Nanobody design against a Glaesserella parasuis tetratricopeptide repeat protein

Our target is a tetratricopeptide repeat protein from Glaesserella parasuis, possibly a single domain of it: QDYHQAVKWYQKAAEQGRAEAQYNLGLMYDNGQGVNQDYHQAAKWYQKAAEQGHAKAQVNLGVMYDKGQGVNQDYHQAVKWYQKAAEQG

Our starting nanobody, numbered sequentially along the chain, is: QVQLQESGGGLVQAGGSLRLSCAASGYTSGIFYVGWYRQAPGKEREFVAAISSRGGTNYADSVKGRFTISRDNAKNTVYLQMNSLKPEDTAVYYCAAFADGPGHHPYWGQGTQVTVSS

Structure prediction before any mutation:
């Protein structure tokens, strides 16, 4: 698999505002796939997707707040993002 | 898999109190979020209160100061203490939970009716 090419395509789509691409780009930074692992970048891209209502990104952003990964730890923010994801199901 | 069962609903006079329970069974050790939601006839389901396994809480503005969410991990149960009840609180109350695992989909209970008479 060519994760570097996948990141390149997700980056372009994410910059265009496509929530699924923002979520996937967040995952690639979260896992270090095709880019060096970077929780600040992961949280940034999850945030953008989460603000557009992407439920998986909302859950993952909540987990980042619970663990203080790429953001300052904040259990109140975590529960708010989980709440929004649950509202969609 | 997680299953949720609400209980504690009923008919109560305005100003009264009820305590709802959300009992979890199945894969309960992975639950990291439990929320209470409610739906009145003809209205959309709305958020009431939530608690995480890390102790974070959130409340809807309409219930702050009147409702308290808490959990008892030994019983795998989340409680919603509802004080100073108003007719506007009349609804079916549902609990929802997120647990570790694929899909990041919430589990929902069947609901319990709360009716507050004037």
């Amino acid at each position: 698999q060519d994760y570097h090419q996948a990141v390149k395509w997700y980056q372009k789509a994410a910059e265009q505002g496509r929530a699924e691409a923002q979520y996937n780009l967040g995952l690639m930074y979260d896992n270090g796939q095709g880019v060096n692992q970077d929780y600040h970048q992961a949280a940034k891209w999850y945030q953008k997707a989460a603000e557009q209502g992407h439920a998986k990104a909302q859950v993952n952003l909540g987990v980042m707040y619970d663990k203080g990964q790429g953001v300052n730890q904040d259990y109140h923010q975590a529960v708010k993002w989980y709440q929004k994801a649950a509202e969609q199901g | 898999q997680v299953q949720l069962q609400e209980s504690g609903g009923g008919l109560v006079q305005a100003g009264g109190s009820l305590r709802l329970s959300c009992a979890a069974s199945g894969y309960t050790s992975g639950i990291f979020y439990v929320g209470w939601y409610r739906q009145a006839p003809g209205k959309e389901r709305e958020f009431v209160a939530a608690i995480s396994s890390r102790g974070g809480t959130n409340y809807a503005d309409s219930v702050k100061g009147r409702f308290t969410i808490s959990r008892d991990n030994a019983k795998n149960t989340v409680y919603l203490q509802m004080n100073s009840l108003k007719p506007e609180d009349t609804a079916v109350y549902y609990c929802a939970a997120f647990a570790d695992g694929p899909g990041h989909h919430p589990y929902w209970g069947q609901g319990t009716q709360v009716t507050v008479s004037s």

Every structure here is predicted, and every effect comes from comparing computed interfaces rather than from measurement.

1. Predicted binding after F32Y+G56N is worse than that of the starting design. Binder Phe32, in CDR1, originally rests on target Val59 and Tyr82, while Gly56, in CDR2, only grazes target Tyr75 and Val79. The mutant has no reliable pose, so we cannot read its contacts or divide the blame between the swaps.

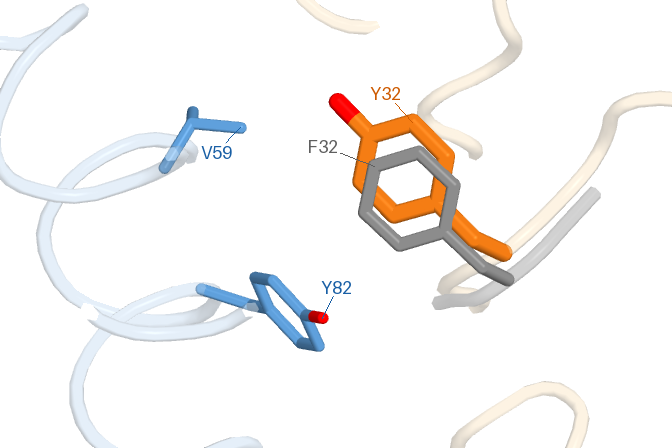
F32Y is shown with target Val59 and Tyr82, with the old side chain gray, the new one orange and target residues blue. Throughout, dashed lines are the polar contacts of just the one model drawn; the text follows the consensus of the predictions, so the two can differ.

2. The modeled complex suggests that F32I tightens binding. Ile32 keeps the contact with target Tyr82 and gives up Val59. Binder Ser52 settles against target Val79 and Tyr82, and framework Tyr37 trades its hydrogen bond to the target's Gln83 backbone for one to Glu87. Although binder His104 loses its bond to target Asn60, the smaller hydrophobic side chain may let the nanobody seat better. This becomes our working design.

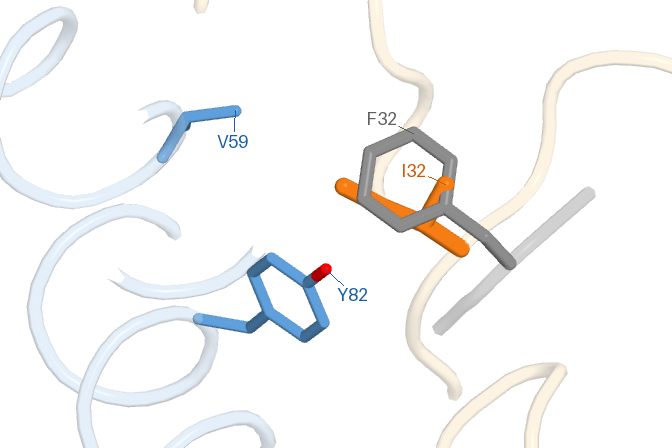
F32I is shown with target Val59 and Tyr82.

3. The model suggests that F98L leaves affinity higher than before. In CDR3, Phe98 touches target Val59, Ala85 and Ala86, whereas Leu98 lies against Tyr82 and Ala86. A flexible aliphatic side chain plausibly fits this hydrophobic patch better than a rigid ring. We carry it forward.

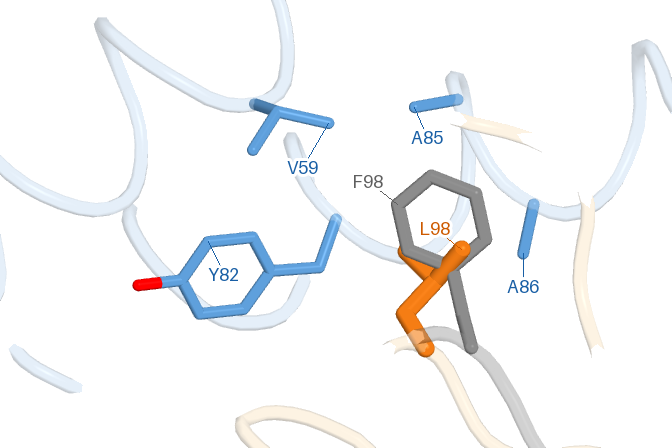
F98L is shown with target Val59, Tyr82, Ala85 and Ala86.

4. The computed verdict on P106F is reduced binding. Binder Pro106, in CDR3, sits on target Ala86 and Gly89, and the phenylalanine shifts to Ala85 and Ala86. Binder Leu98 and His104 reach target Val59, and His104 regains its bond to Asn60, but it leaves Ala55, and the bond from binder Tyr37 to target Glu87 disappears. The ring seems to rearrange its neighbors without profit, so we keep proline.

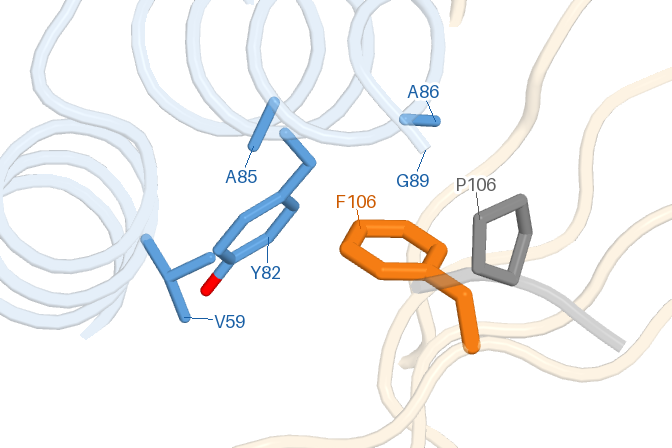
P106F is shown with target Val59, Tyr82, Ala85, Ala86 and Gly89.

5. Our model estimates that P106E diminishes binding. Glu106 holds target Ala86 but loses Gly89, and binder His104 moves from target Ala55 to Val59. A carboxylate is probably a poor match for this nonpolar spot, with the target's Glu87 close by. Proline stays.

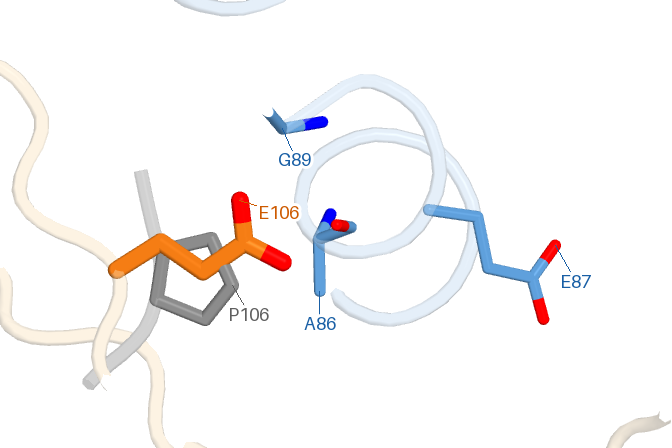
P106E is shown with target Ala86, Glu87 and Gly89.

6. Predicted binding after S52G+P102E is better than that of the working design. In CDR2, Ser52 lies against target Val79 and Tyr82, while Gly52 only brushes Val79. In CDR3, Pro102 skims target Lys56, and Glu102 finds no lasting partner. Binder His104 gains target Ala85 and Gln88 as Pro106 leaves Ala86. The benefit may be indirect, through loop adjustment, and we cannot credit either swap alone. Both enter the working design.

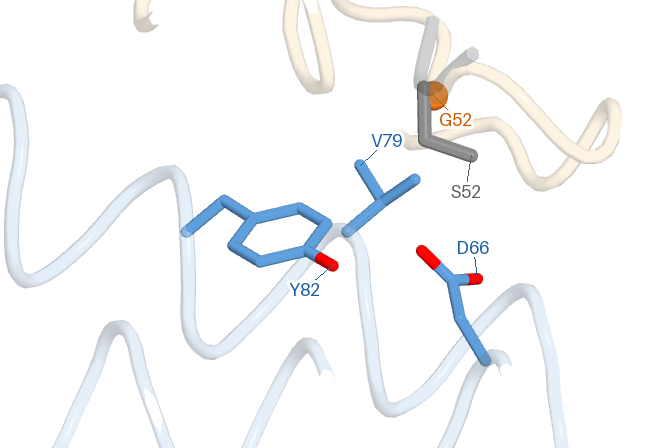
S52G is shown with target Asp66, Val79 and Tyr82.

7. The modeled complex suggests that G56N greatly loosens binding. Binder Gly56 only grazes target Tyr75, His76 and Val79, while asparagine presses on Tyr75 and His76. Binder Ser53 gains a hydrogen bond to target Asp66, but Arg54 loses its hold on that residue, and Tyr37 its bond to target Glu87. Asparagine may crowd CDR2 out of place, which could also bear on mutant 1. We keep glycine.

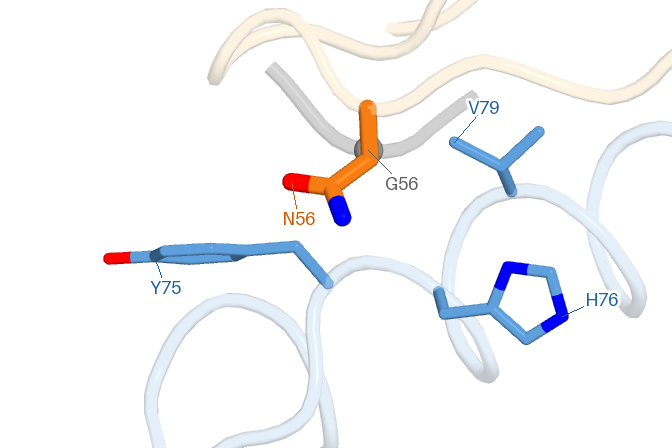
G56N is shown with target Tyr75, His76 and Val79.

8. The model suggests that T57H leaves affinity about where it was. This CDR2 residue hydrogen-bonds to target His76 through its own backbone in both versions, which probably explains why the side chain matters little. Threonine stays.

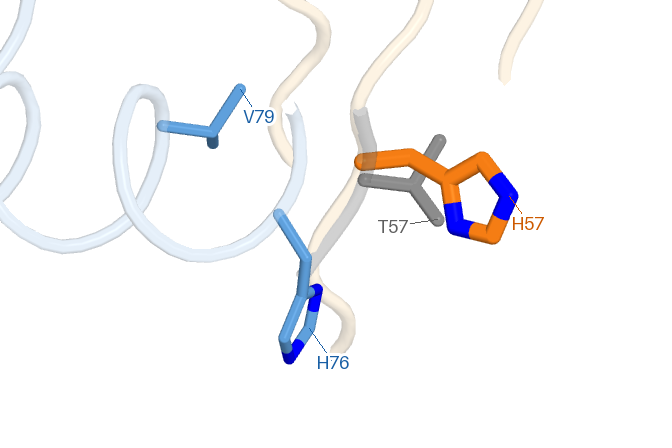
T57H is shown with target His76 and Val79.

9. The computed verdict on Y33W+P106F is reduced binding. In CDR1, Trp33 covers the same target residues as Tyr33, namely Val79, Tyr82, Gln83 and Ala86, and adds a hydrogen bond to the Val79 backbone. Phe106 moves off target Gly89 onto Val59, Ala85 and Ala86, while binder Leu98 loses Ala86 and His104 loses Ala85. The new ring at 106 may displace its neighbors, but we cannot judge tryptophan separately. Neither swap is kept.

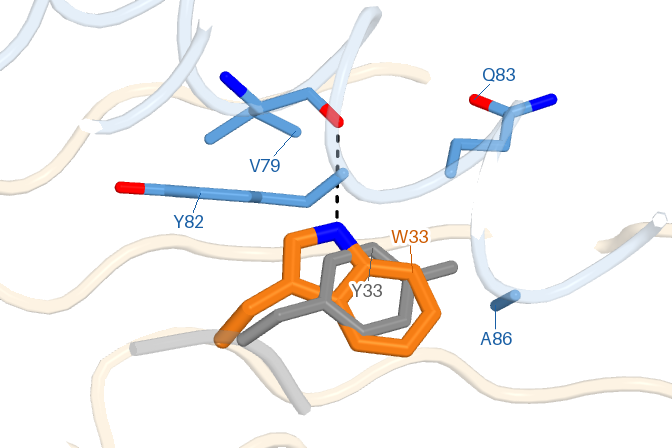
Y33W is shown with target Val79, Tyr82, Gln83 and Ala86.

10. Our model estimates that G56A+P106F makes little difference to binding. Binder Ala56 leans on target Tyr75 and His76, which glycine only grazes, and Phe106 again exchanges target Gly89 for Val59, Ala85 and Ala86. Binder Tyr37 switches its bond from target Glu87 to the Gln83 backbone, and framework Arg45 bonds to the Gly89 backbone, while Arg54 loses its bond to Asp66. Gains and losses apparently cancel, and the working design stands.

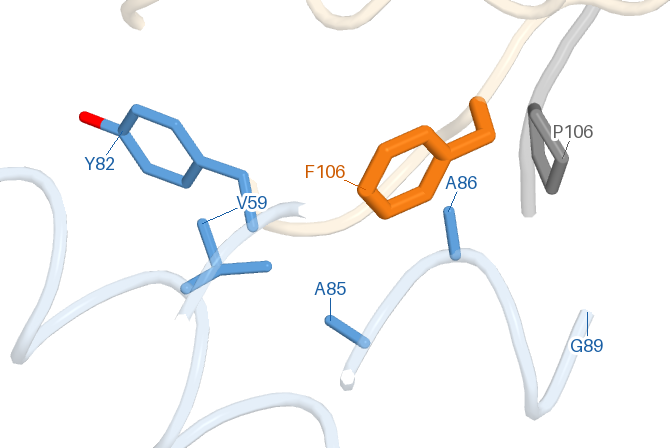
P106F is shown with target Val59, Tyr82, Ala85, Ala86 and Gly89.

11. Predicted binding after D100Y is on par with that of the working design. Asp100, in CDR3, just reaches target Val63, and tyrosine makes fuller contact there. That contact may be too peripheral to matter, and we keep aspartate.

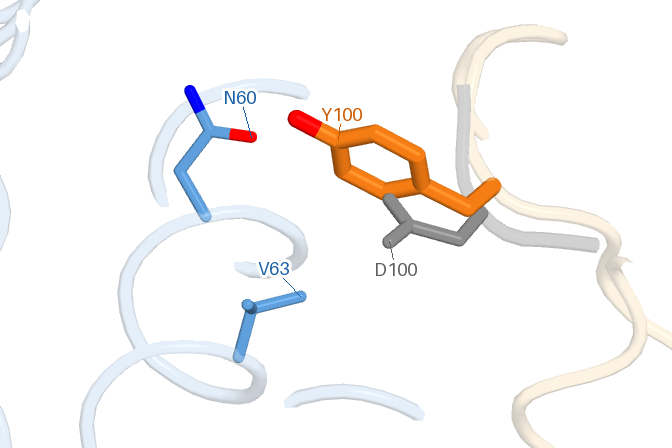
D100Y is shown with target Asn60 and Val63.

12. The modeled complex suggests that P106F, alone on the current working design, loosens binding. The ring leaves target Gly89 for Ala85 and Ala86, and binder Leu98 loses Ala86 while gaining Val59. Binder Tyr37 and Arg54 also lose contacts with target Glu87 and Asp66, respectively. Again the ring seems to compete for surface already covered, so proline stays.

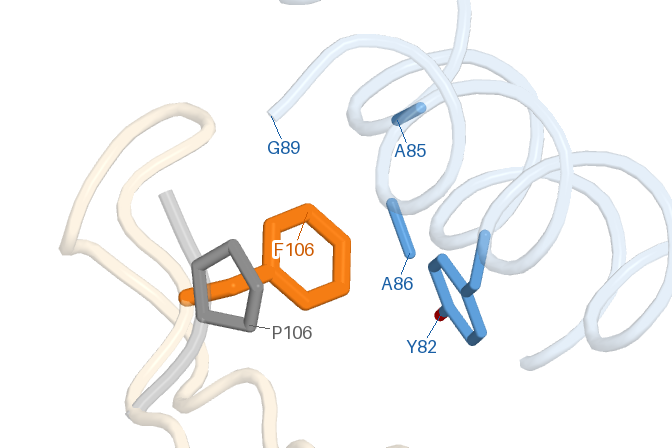
P106F is shown with target Tyr82, Ala85, Ala86 and Gly89.

13. The model suggests that Y33T leaves affinity far lower than before. Binder Tyr33 spans target Val79, Tyr82, Gln83 and Ala86, and with threonine there is no trustworthy pose. A short side chain presumably cannot cover that stretch of helix. We keep tyrosine.

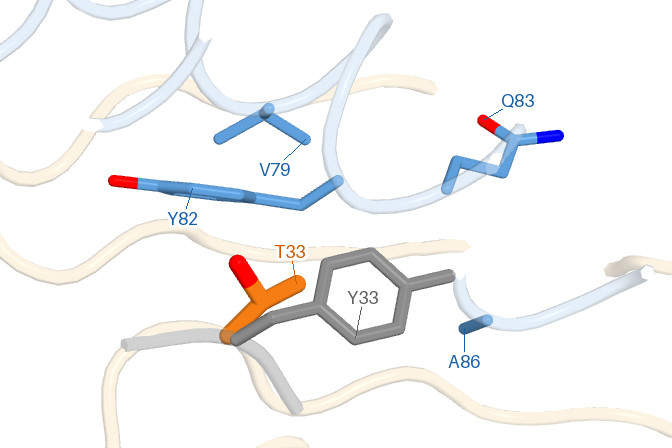
Y33T is laid onto the earlier design's pose, with target Val79, Tyr82, Gln83 and Ala86.

14. The computed verdict on H104Y is essentially unchanged binding. In CDR3, His104 lies against target Ala55, Ala85 and Gln88, and tyrosine keeps these while also reaching Gly89. Either ring appears to serve, and histidine stays.

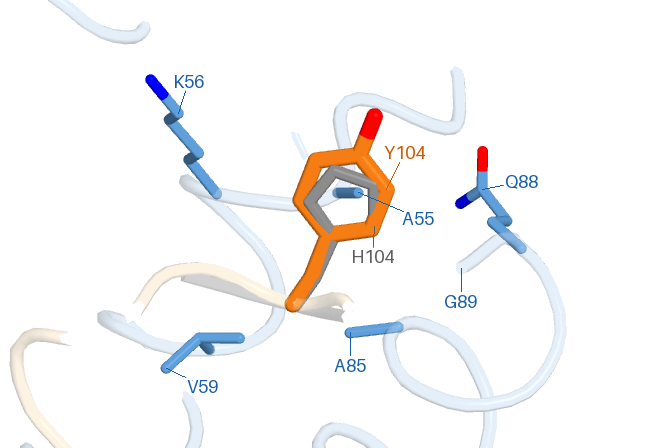
H104Y is shown with target Ala55, Ala85, Gln88 and Gly89.

15. Our model estimates that R54Y leaves binding much the same. Arg54, in CDR2, rests on target Asp66 and Tyr75 and hydrogen-bonds to the Asp66 backbone. Tyrosine keeps the packing without the bond, suggesting that covering this surface matters more than the positive charge. We keep arginine.

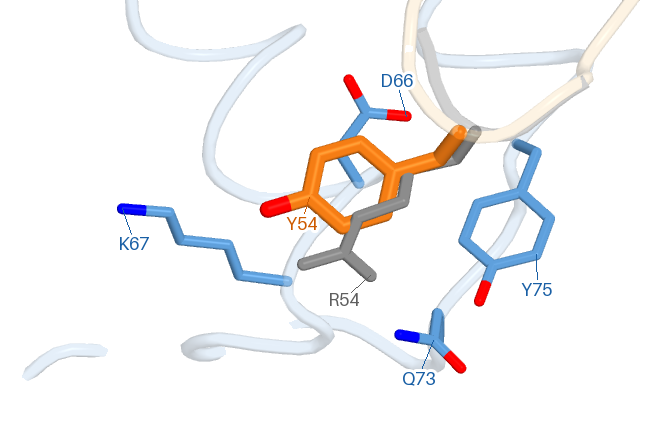
R54Y is shown with target Asp66, Lys67, Gln73 and Tyr75.

16. Predicted binding after P106V is on par with that of the working design. Valine retains proline's contact with target Gly89 and adds Ala86, while binder His105 loses Gly89. A compact nonpolar residue seems to fit this spot more readily than phenylalanine or glutamate, but with no gain, proline stays.

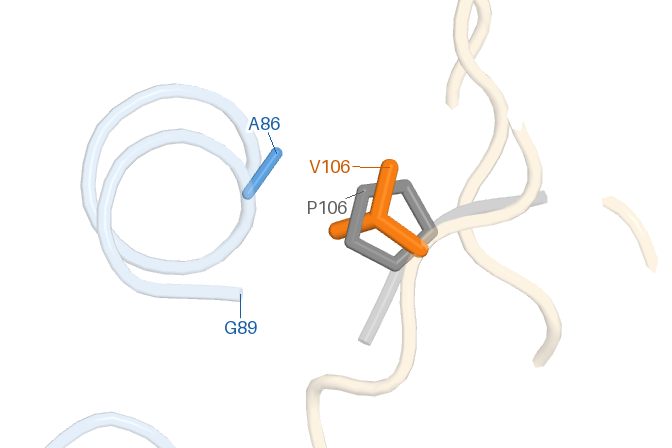
P106V is shown with target Ala86 and Gly89.

17. The modeled complex suggests that S53R+G56A loosens binding. In CDR2, Ser53 brushes target Asp66, yet arginine forms no steady contact despite its complementary charge. Ala56 again presses on target Tyr75 and His76. Binder Arg54 loses target Asp66, and Asn58 loses Lys80. The loop appears disturbed, though we cannot say by which swap, and we keep neither.

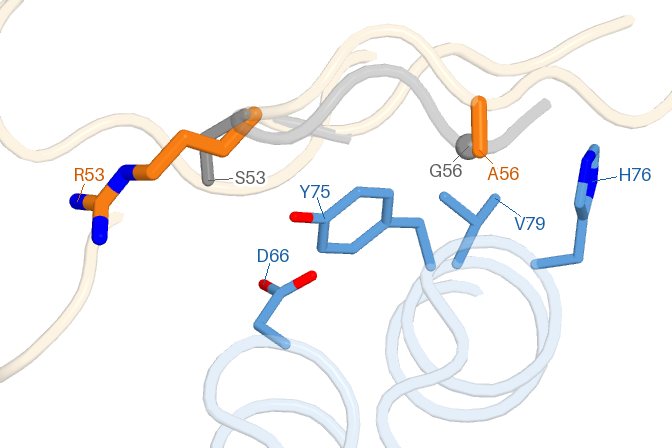
S53R+G56A is shown with target Asp66, Tyr75, His76 and Val79.

18. The model suggests that Y33S leaves affinity far lower than before. As with threonine, removing the binder's ring from target Val79, Tyr82, Gln83 and Ala86 leaves no dependable pose. A hydroxyl apparently cannot stand in for the broad aromatic surface, so tyrosine stays.

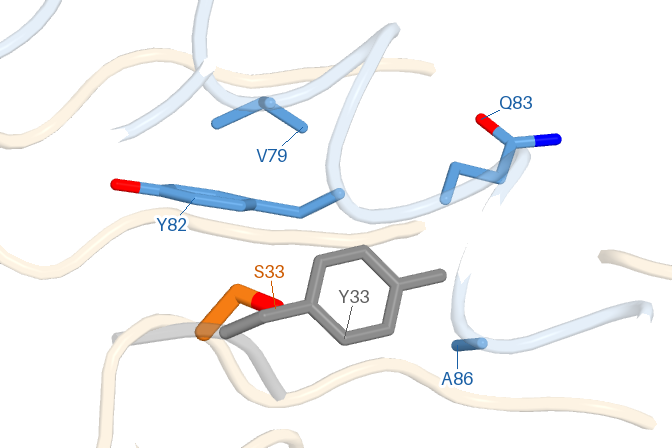
Y33S is laid onto the earlier design's pose, with target Val79, Tyr82, Gln83 and Ala86.

19. The computed verdict on D100N is essentially unchanged binding. Binder Asp100 grazes target Val63, and asparagine grazes Val59 as well. Together with the tyrosine result, this suggests that neither charge nor size matters much here. We keep aspartate.

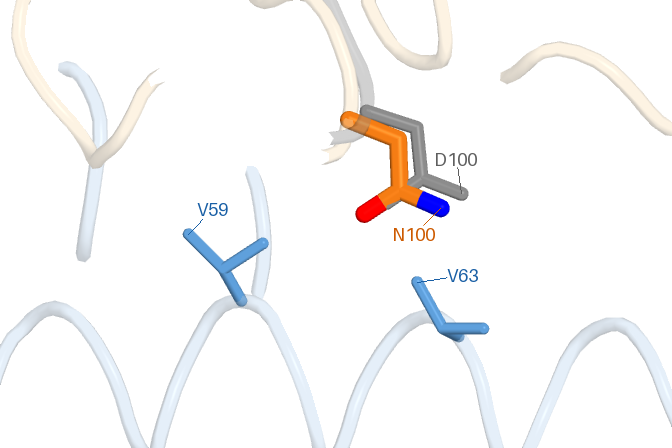
D100N is shown with target Val59 and Val63.

Our best design, then, is mutant 6, which carries F32I+S52G+F98L+P102E. Its modeled interface is confident, and it is predicted to bind far better than the start.

Its sequence is: QVQLQESGGGLVQAGGSLRLSCAASGYTSGIIYVGWYRQAPGKEREFVAAIGSRGGTNYADSVKGRFTISRDNAKNTVYLQMNSLKPEDTAVYYCAALADGEGHHPYWGQGTQVTVSS

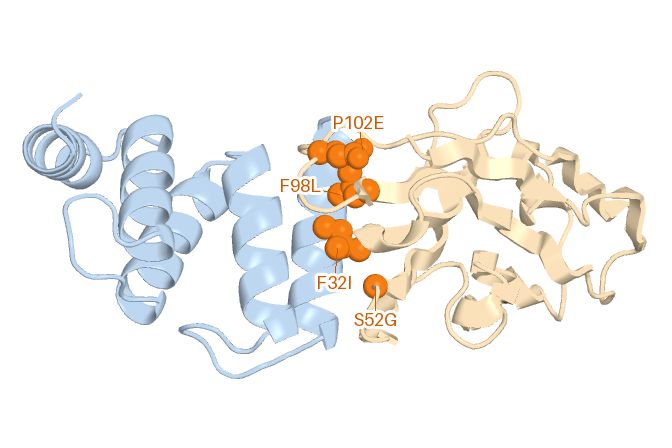
The final complex is shown with the target pale blue, the binder pale orange and the side chains that differ from the start as orange spheres.

So what does this target want? The predictions favor a binder that covers the helical face formed by target Val79, Tyr82, Gln83 and Ala86, with a large aromatic at binder position 33 and aliphatic side chains, Ile32 and Leu98, against target Tyr82. Around that core, binder Tyr37 bonds to target Glu87, Asn58 to Gln83, and the backbone of residue 57 to His76, while framework Phe47 rests on Gln83.

At the edges, the predictions favor a large side chain at binder position 54, a ring at 104, a compact nonpolar residue at 106, glycine at 56, and Gly52 with Glu102 as a pair. Positions 57 and 100 tolerate the swaps tried. The models argue against small polar residues at 33, asparagine at 56, and glutamate or, in most settings, phenylalanine at 106, where a new contact tends to come at the cost of existing ones.